Changing an antibody Fv against a PapC-like C-terminal domain

The target was a PapC-like C-terminal domain-containing protein from the Pseudomonas syringae group.

Target sequence: MVRFKAIVGRRVQFELVRADGSKVPLGASVEDEQGRALAVVDPGSQALVLSEQDVGSLRVRWSDQSCQAAFSLPPRDPARAYERIRVTCQ

Starting Fv, with each chain numbered sequentially: VH: EVQLVESGGGLVQPGGSLRLSCAASGFTVSDYEMHWVRQAPGKGLEWVARIILSWDDTRYADSVKGRFTISADTSKNTAYLQMNSLRAEDTAVYYCSRLRLRDLPDSIVWGQGTLVTVSS VL: DIQMTQSPSSLSASVGDRVTITCRASQDINYLLAWYQQKPGKAPKLLIYSAYRLQSGVPSRFSGSRSGTDFTLTISSLQPEDFATYYCQQLYLFPLTFGQGTKVEIK

Computed backbone of the complex, before any changes:
Amino acid sequence: MVRFKAIVGRRVQFELVRADGSKVPLGASVEDEQGRALAVVDPGSQALVLSEQDVGSLRVRWSDQSCQAAFSLPPRDPARAYERIRVTCQ
Amino acid sequence: EVQLVESGGGLVQPGGSLRLSCAASGFTVSDYEMHWVRQAPGKGLEWVARIILSWDDTRYADSVKGRFTISADTSKNTAYLQMNSLRAEDTAVYYCSRLRLRDLPDSIVWGQGTLVTVSS
Amino acid sequence: DIQMTQSPSSLSASVGDRVTITCRASQDINYLLAWYQQKPGKAPKLLIYSAYRLQSGVPSRFSGSRSGTDFTLTISSLQPEDFATYYCQQLYLFPLTFGQGTKVEIK
């Protein structure tokens, strides 16, 4: 028997910008606070994440490097299908 | 229910060392960012340091880099601030603070503070 | 570093007054701003997080808003227990800087 779960949380397209102005590399892993993989960074330094939290942090990792991107989502707007949020990864 | 209790403050001479402790209850320190913030007498608040233990990642204010070390011990559910080469300008009440890693009702919580006085 | 310019540095008000305190960030910080209340001899207490979200247990007379890099804390009807010093803090970029504080005193 197959069951489906209700979708919880918000769809967020994160634009990741490093504090020094450089891009986050293509293929970097985007993880939650527990290290679970949420997304992989695309060529535009974007990551599409289903966020179950309105406030939190992302760990972004590539090679031997990592950075943190703190986020807070704007007030919910039922007219929007997803959020587009620029965050600095430092 | 969530509680942070700082200890280890006191009077110390310039150039001396002190270790502050922040005992946490009601949550696990490895699930959160743990911070130290200080307030000099009659002055405003200054962020000092942050640790994310699960990431093994630390950050410091420029004013304390190379002199202070933030750490945490999950077995004791306690964060620490090792302060070396203390200066008069380090005199302050030191607060530990839990910042969020999650969207929780008590996303930012502060301890009561511990006073550090650096004086000859 | 991101500077948080808080105004006014002090104000005098009467019980029942509407009080407005502002913080301006020197660059975009999105919604990553907290407001704190501090009474003499006590630790700061969180009032507002994420610029507009009311912390659990904080009275609804407190509210926060954002317009670009300008952030506002409003107390709609000042109560005797609201006389304190108020701080903002940006949580966007290290170092996590505070405004210099606003002292709210009895007129």

All structures and binding outcomes described here were computed, and none came from an assay.

Adding heavy Arg59Tyr + light Tyr52Arg to the starting design made predicted binding far weaker. Heavy Arg59 had hydrogen-bonded to the backbone of target Gln90, while light Tyr52 had bonded to the backbone of target Leu73 and rested against Pro74 and Pro75. The variant could not be placed reliably on the target, and neither change could be blamed alone. The starting design remained the incumbent, the best so far.

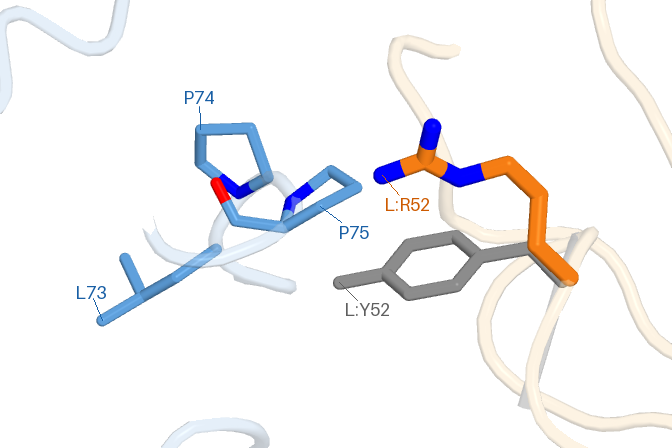
Light Tyr52Arg is overlaid on the earlier pose near target Leu73, Pro74 and Pro75, with the old side chain gray, the new one orange and the target blue. Dashes in these pictures mark polar contacts in a single prediction; the text goes by what most predictions agree on, which may be fewer bonds.

The model suggested that light Leu32Pro + light Leu93Phe left affinity lower than before. Leu32 had lain against target Ala70, Phe71 and Ser72, and Leu93 against target Thr88 and Gln90. No dependable bound structure emerged. Proline might have distorted its loop, or phenylalanine crowded its site. Both were discarded.

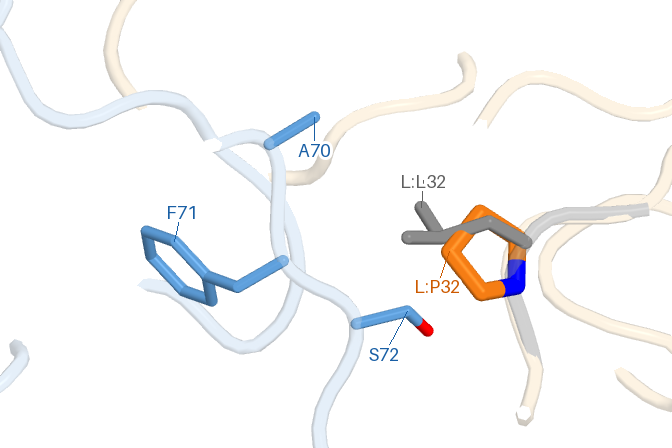
Light Leu32Pro is overlaid on the earlier pose near target Ala70, Phe71 and Ser72.

For heavy Leu101Phe, the predicted effect on binding was an increase. This CDR-H3 leucine had grazed target Gly56 and Ser57, and phenylalanine made similarly slight contact with Val55 and Gly56. A broad ring may cover this strand better, although the contacts did not explain the gain. The variant became the incumbent.

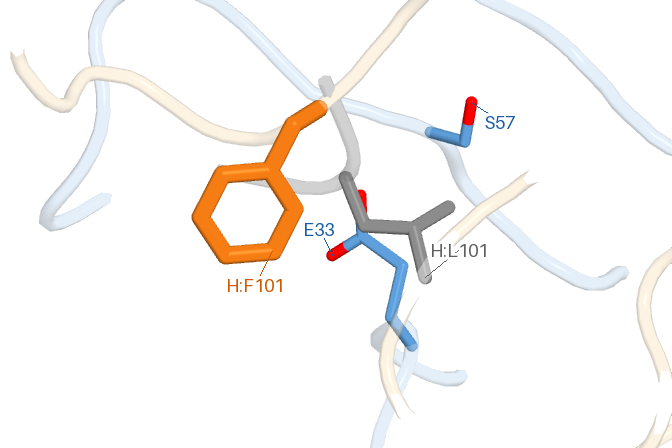
Heavy Leu101Phe is shown with target Glu33 and Ser57.

Swapping in heavy Thr28Ser gave an about equally good predicted binder. Neither residue made lasting contact with the target from this CDR-H1 position, so the lost methyl group probably mattered little. Heavy Phe101 gained contact with target Glu33, but the incumbent stood.

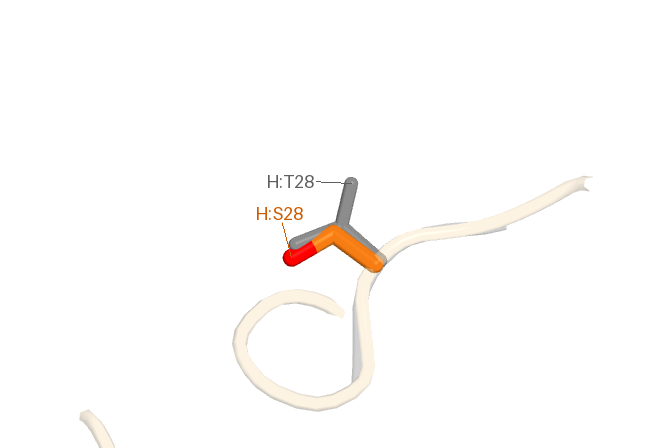
Heavy Thr28Ser is shown with no target residue close enough to draw.

Introducing light Tyr31Arg made modelled binding much weaker. The CDR-L1 tyrosine had packed against target Ser72, Pro74 and Pro75, whereas the arginine variant had no reliable pose. A long, positively charged side chain may be a poor partner for this uncharged, proline-rich patch. Tyr31 was kept.

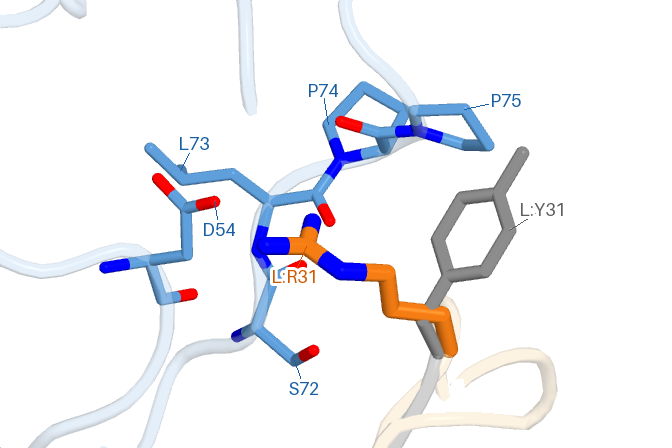
Light Tyr31Arg is overlaid on the earlier pose near target Ser72, Pro74 and Pro75.

According to the model, heavy Glu33Gln + light Leu96Tyr raised affinity. Heavy Glu33 had hydrogen-bonded to target Gln68, and the glutamine bonded instead to target Glu33 and Ser57. Heavy Ser54 gained a bond to the backbone of target Glu33, and heavy Trp55 gained packing on target Glu33 and Ser57. Removing a negative charge plausibly let the acidic target loop approach. Light position 96 made no steady contact before or after, but an indirect contribution could not be excluded. Both changes entered the incumbent.

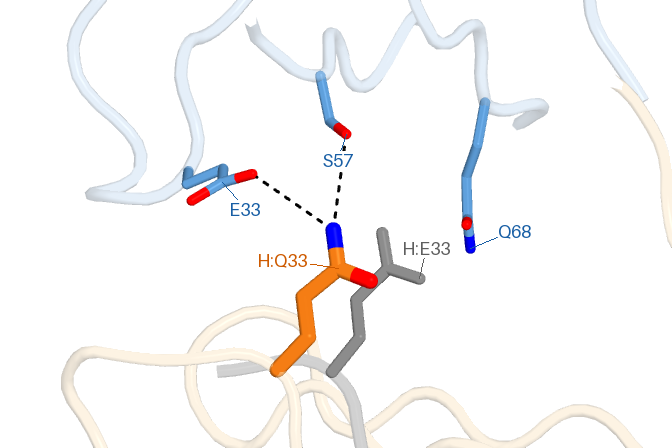
Heavy Glu33Gln is shown with target Glu33, Ser57 and Gln68.

The computed effect of heavy Trp55His + light Tyr52Phe was a large decrease in binding. Trp55, in CDR-H2, had spread across target Asp32, Glu33, Ser57, Leu58, Arg59 and Gln68, with hydrogen bonds to Asp32 and Arg59. Tyr52 had bonded to the target Leu73 backbone and touched Pro75. Histidine offers less surface and phenylalanine lacks the hydroxyl, so either could have mattered. The variant had no trustworthy pose and was dropped.

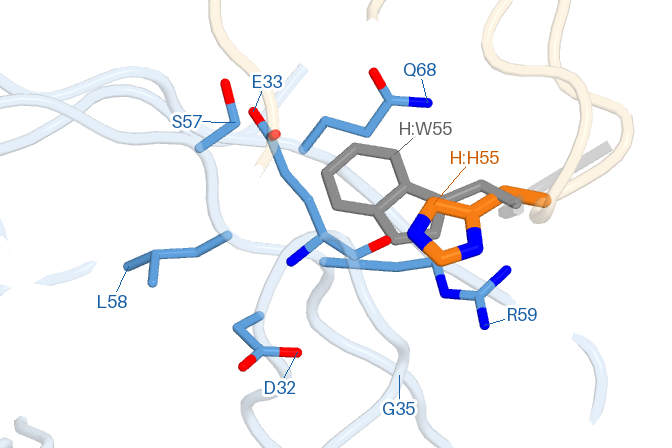
Heavy Trp55His is overlaid on the earlier pose near target Asp32, Glu33, Ser57, Leu58, Arg59 and Gln68.

Substituting light Leu93Asp left a far weaker predicted binder. The CDR-L3 leucine had packed on target Thr88 and Gln90, but aspartate only brushed Gln90, and neighboring light Phe94 lost its backbone hydrogen bond to that residue. Replacing a nonpolar surface with a charge apparently loosened this stretch of the loop. Leu93 stayed.

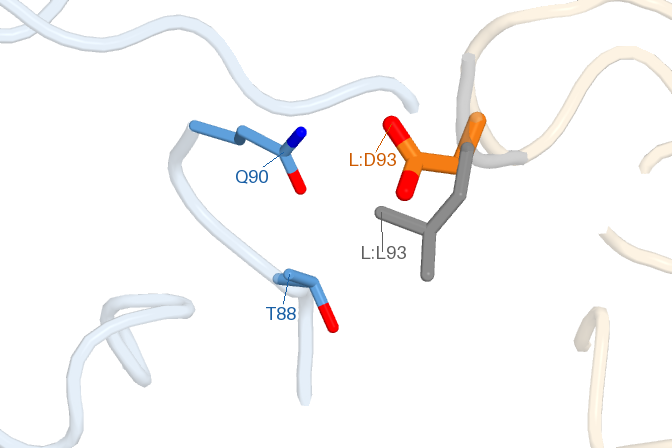
Light Leu93Asp is shown with target Thr88 and Gln90.

Adding light Leu32Trp weakened predicted binding sharply. Leucine had fitted against target Ala70, Phe71 and Ser72, and with tryptophan the complex could not be modelled with confidence. Taken with the earlier proline variant, this suggested a site sensitive to shape, where extra hydrophobic bulk did not help. The incumbent was unchanged.

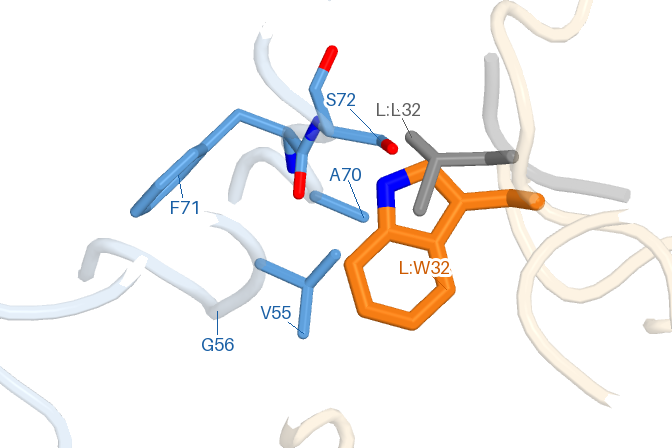
Light Leu32Trp is shown with target Ala70, Phe71 and Ser72.

The model indicated that heavy Arg50Lys left affinity higher than before. Both residues hydrogen-bonded to target Gln68 from CDR-H2, and the differences lay elsewhere. Heavy Phe101 gained packing on target Ser57, heavy Asp103 on target Val55, and light Phe94 on target Gln68. Heavy Arg102 lost contact with target Gln53, and light Asn30 and Ser50 lost bonds to target Arg86 and Ser72, respectively. The slimmer lysine may have let the surrounding loops settle more favorably. It was carried forward.

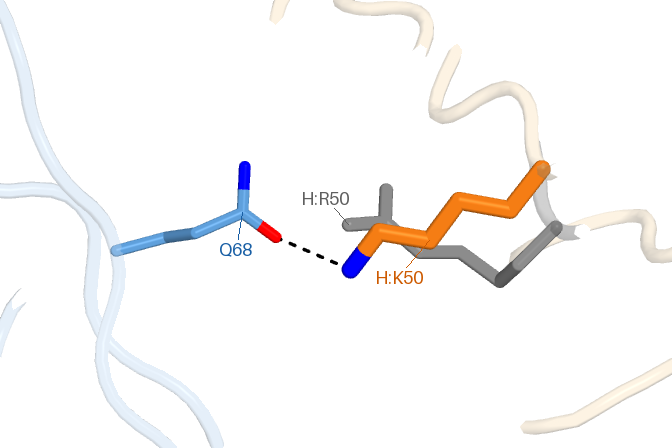
Heavy Arg50Lys is shown with target Gln68.

For heavy Asp103Asn + light Tyr31Asn, the predicted change in binding was negligible. Heavy Asn103 kept the bond to the target Asp54 backbone, shed the like-charge pairing with that residue and bonded to target Gln53, but lost packing on Val55. Light Asn31 gave up tyrosine's proline contacts and backbone bond to target Ser72, which it now only skimmed. Heavy Gln33 also lost its bond to target Glu33. Gains and losses may have cancelled, or both positions may simply tolerate asparagine. Neither change was kept.

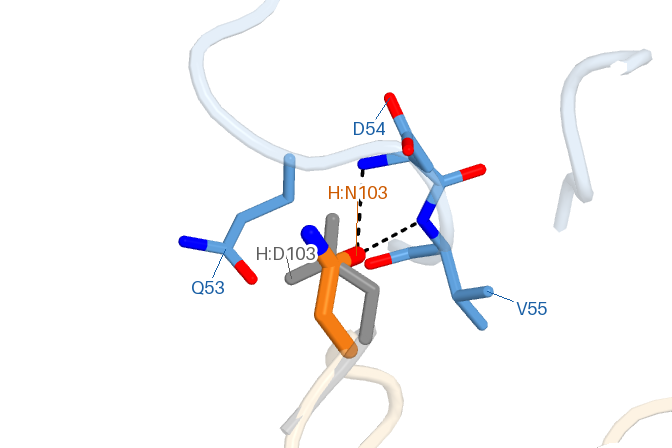
Heavy Asp103Asn is shown with target Gln53, Asp54 and Val55.

Swapping in light Tyr92Asp produced a weaker predicted binder. Tyrosine had packed on target Thr88 and hydrogen-bonded to both its side chain and backbone, while the short aspartate merely grazed target Ala70 and Gln90. New contacts elsewhere, including a bond from heavy Gln33 to target Ser57, apparently could not replace the hold on Thr88. Tyr92 remained.

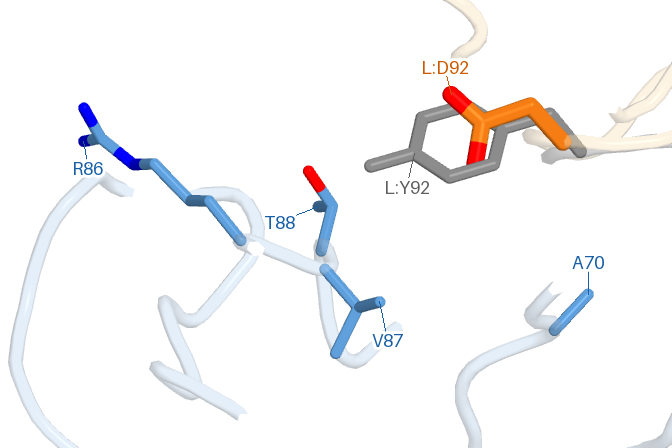
Light Tyr92Asp is shown with target Ala70, Arg86, Val87 and Thr88.

Introducing heavy Arg59Tyr alone made computed binding weaker. Tyrosine packed on target Gln68 but gave up arginine's bond to the target Gln90 backbone. Heavy Asp57 traded its bond to target Gln68 for a salt bridge with target Arg59. Since Gln90 ends the modelled chain, a long, positive hydrogen-bond donor may suit it particularly well. The change was not adopted.

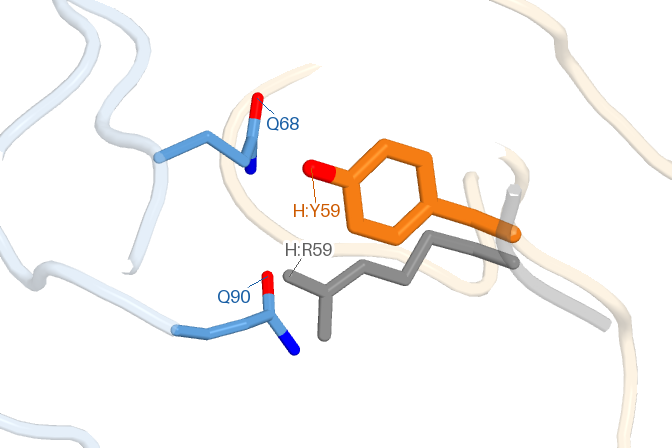
Heavy Arg59Tyr is shown with target Gln68 and Gln90.

The model suggested that light Phe94Ser left affinity about where it was. Serine lost the ring's packing on target Gln68 and Gln90, but kept the backbone bond to Gln90 and added another hydrogen bond to it. Polar contact seemingly made up for lost surface. The incumbent retained Phe94.

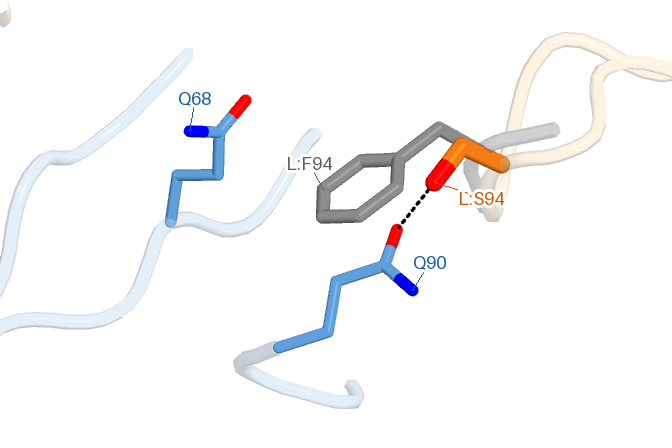
Light Phe94Ser is shown with target Gln68 and Gln90.

The predicted effect of light Leu91Thr on binding was essentially none. Both residues made only glancing contact with target Ala70. Heavy-chain contacts shifted, with Phe101 leaving target Val55 and Gly56 for Glu33, but without evident net benefit. Leu91 was kept.

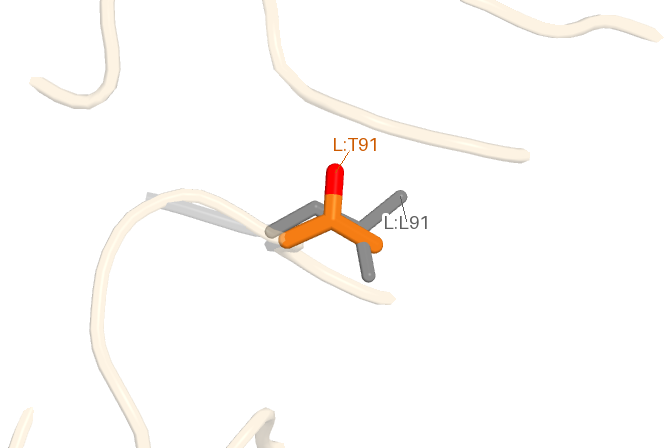
Light Leu91Thr is shown with no target residue close enough to draw.

Substituting light Leu93Val gave a predicted binder of about equal strength. Valine preserved leucine's packing on target Thr88 and Gln90. Set beside the aspartate result, this implied that nonpolar character mattered more here than length. The incumbent again stood.

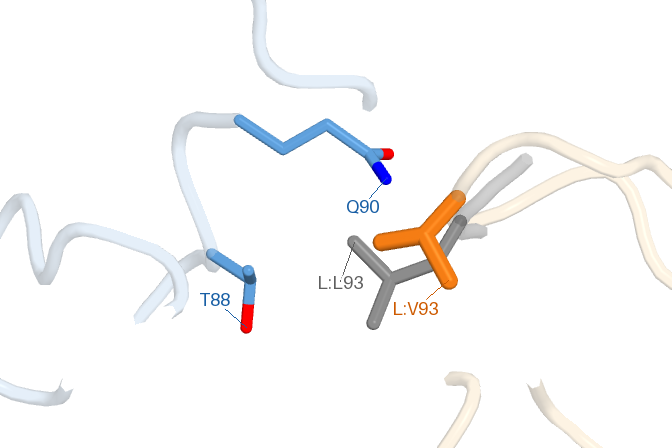
Light Leu93Val is shown with target Thr88 and Gln90.

The best design overall carried heavy Glu33Gln + heavy Arg50Lys + heavy Leu101Phe + light Leu96Tyr. It had a confidently modelled interface and was predicted to bind far better than the start.

Final sequence: VH: EVQLVESGGGLVQPGGSLRLSCAASGFTVSDYQMHWVRQAPGKGLEWVAKIILSWDDTRYADSVKGRFTISADTSKNTAYLQMNSLRAEDTAVYYCSRLRFRDLPDSIVWGQGTLVTVSS VL: DIQMTQSPSSLSASVGDRVTITCRASQDINYLLAWYQQKPGKAPKLLIYSAYRLQSGVPSRFSGSRSGTDFTLTISSLQPEDFATYYCQQLYLFPYTFGQGTKVEIK

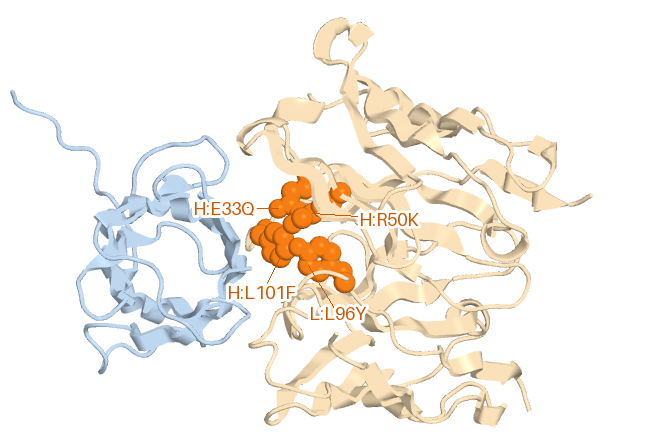
The final complex is shown with the target pale blue, the binder pale orange and the side chains that differ from the start as orange spheres.

Against this target, the predictions favored a phenylalanine at heavy 101 over the target Val55 to Ser57 strand, lysine at heavy 50 beside target Gln68, and arginine at heavy 59 reaching target Gln90. They also favored neutral glutamine at heavy 33 facing target Glu33, and retention of the broad heavy Trp55 and the hydroxyl-bearing light Tyr52, although these were examined only in paired changes.

On the light chain, the predictions favored leucine at 32 against target Ala70 to Ser72, tyrosine at 92 gripping target Thr88, and a modest aliphatic side chain at 93. Heavy 28 and light 91 and 94 tolerated small polar residues. The choices to avoid were arginine at light 31, tryptophan at light 32, aspartate at light 92 or 93, and tyrosine at heavy 59.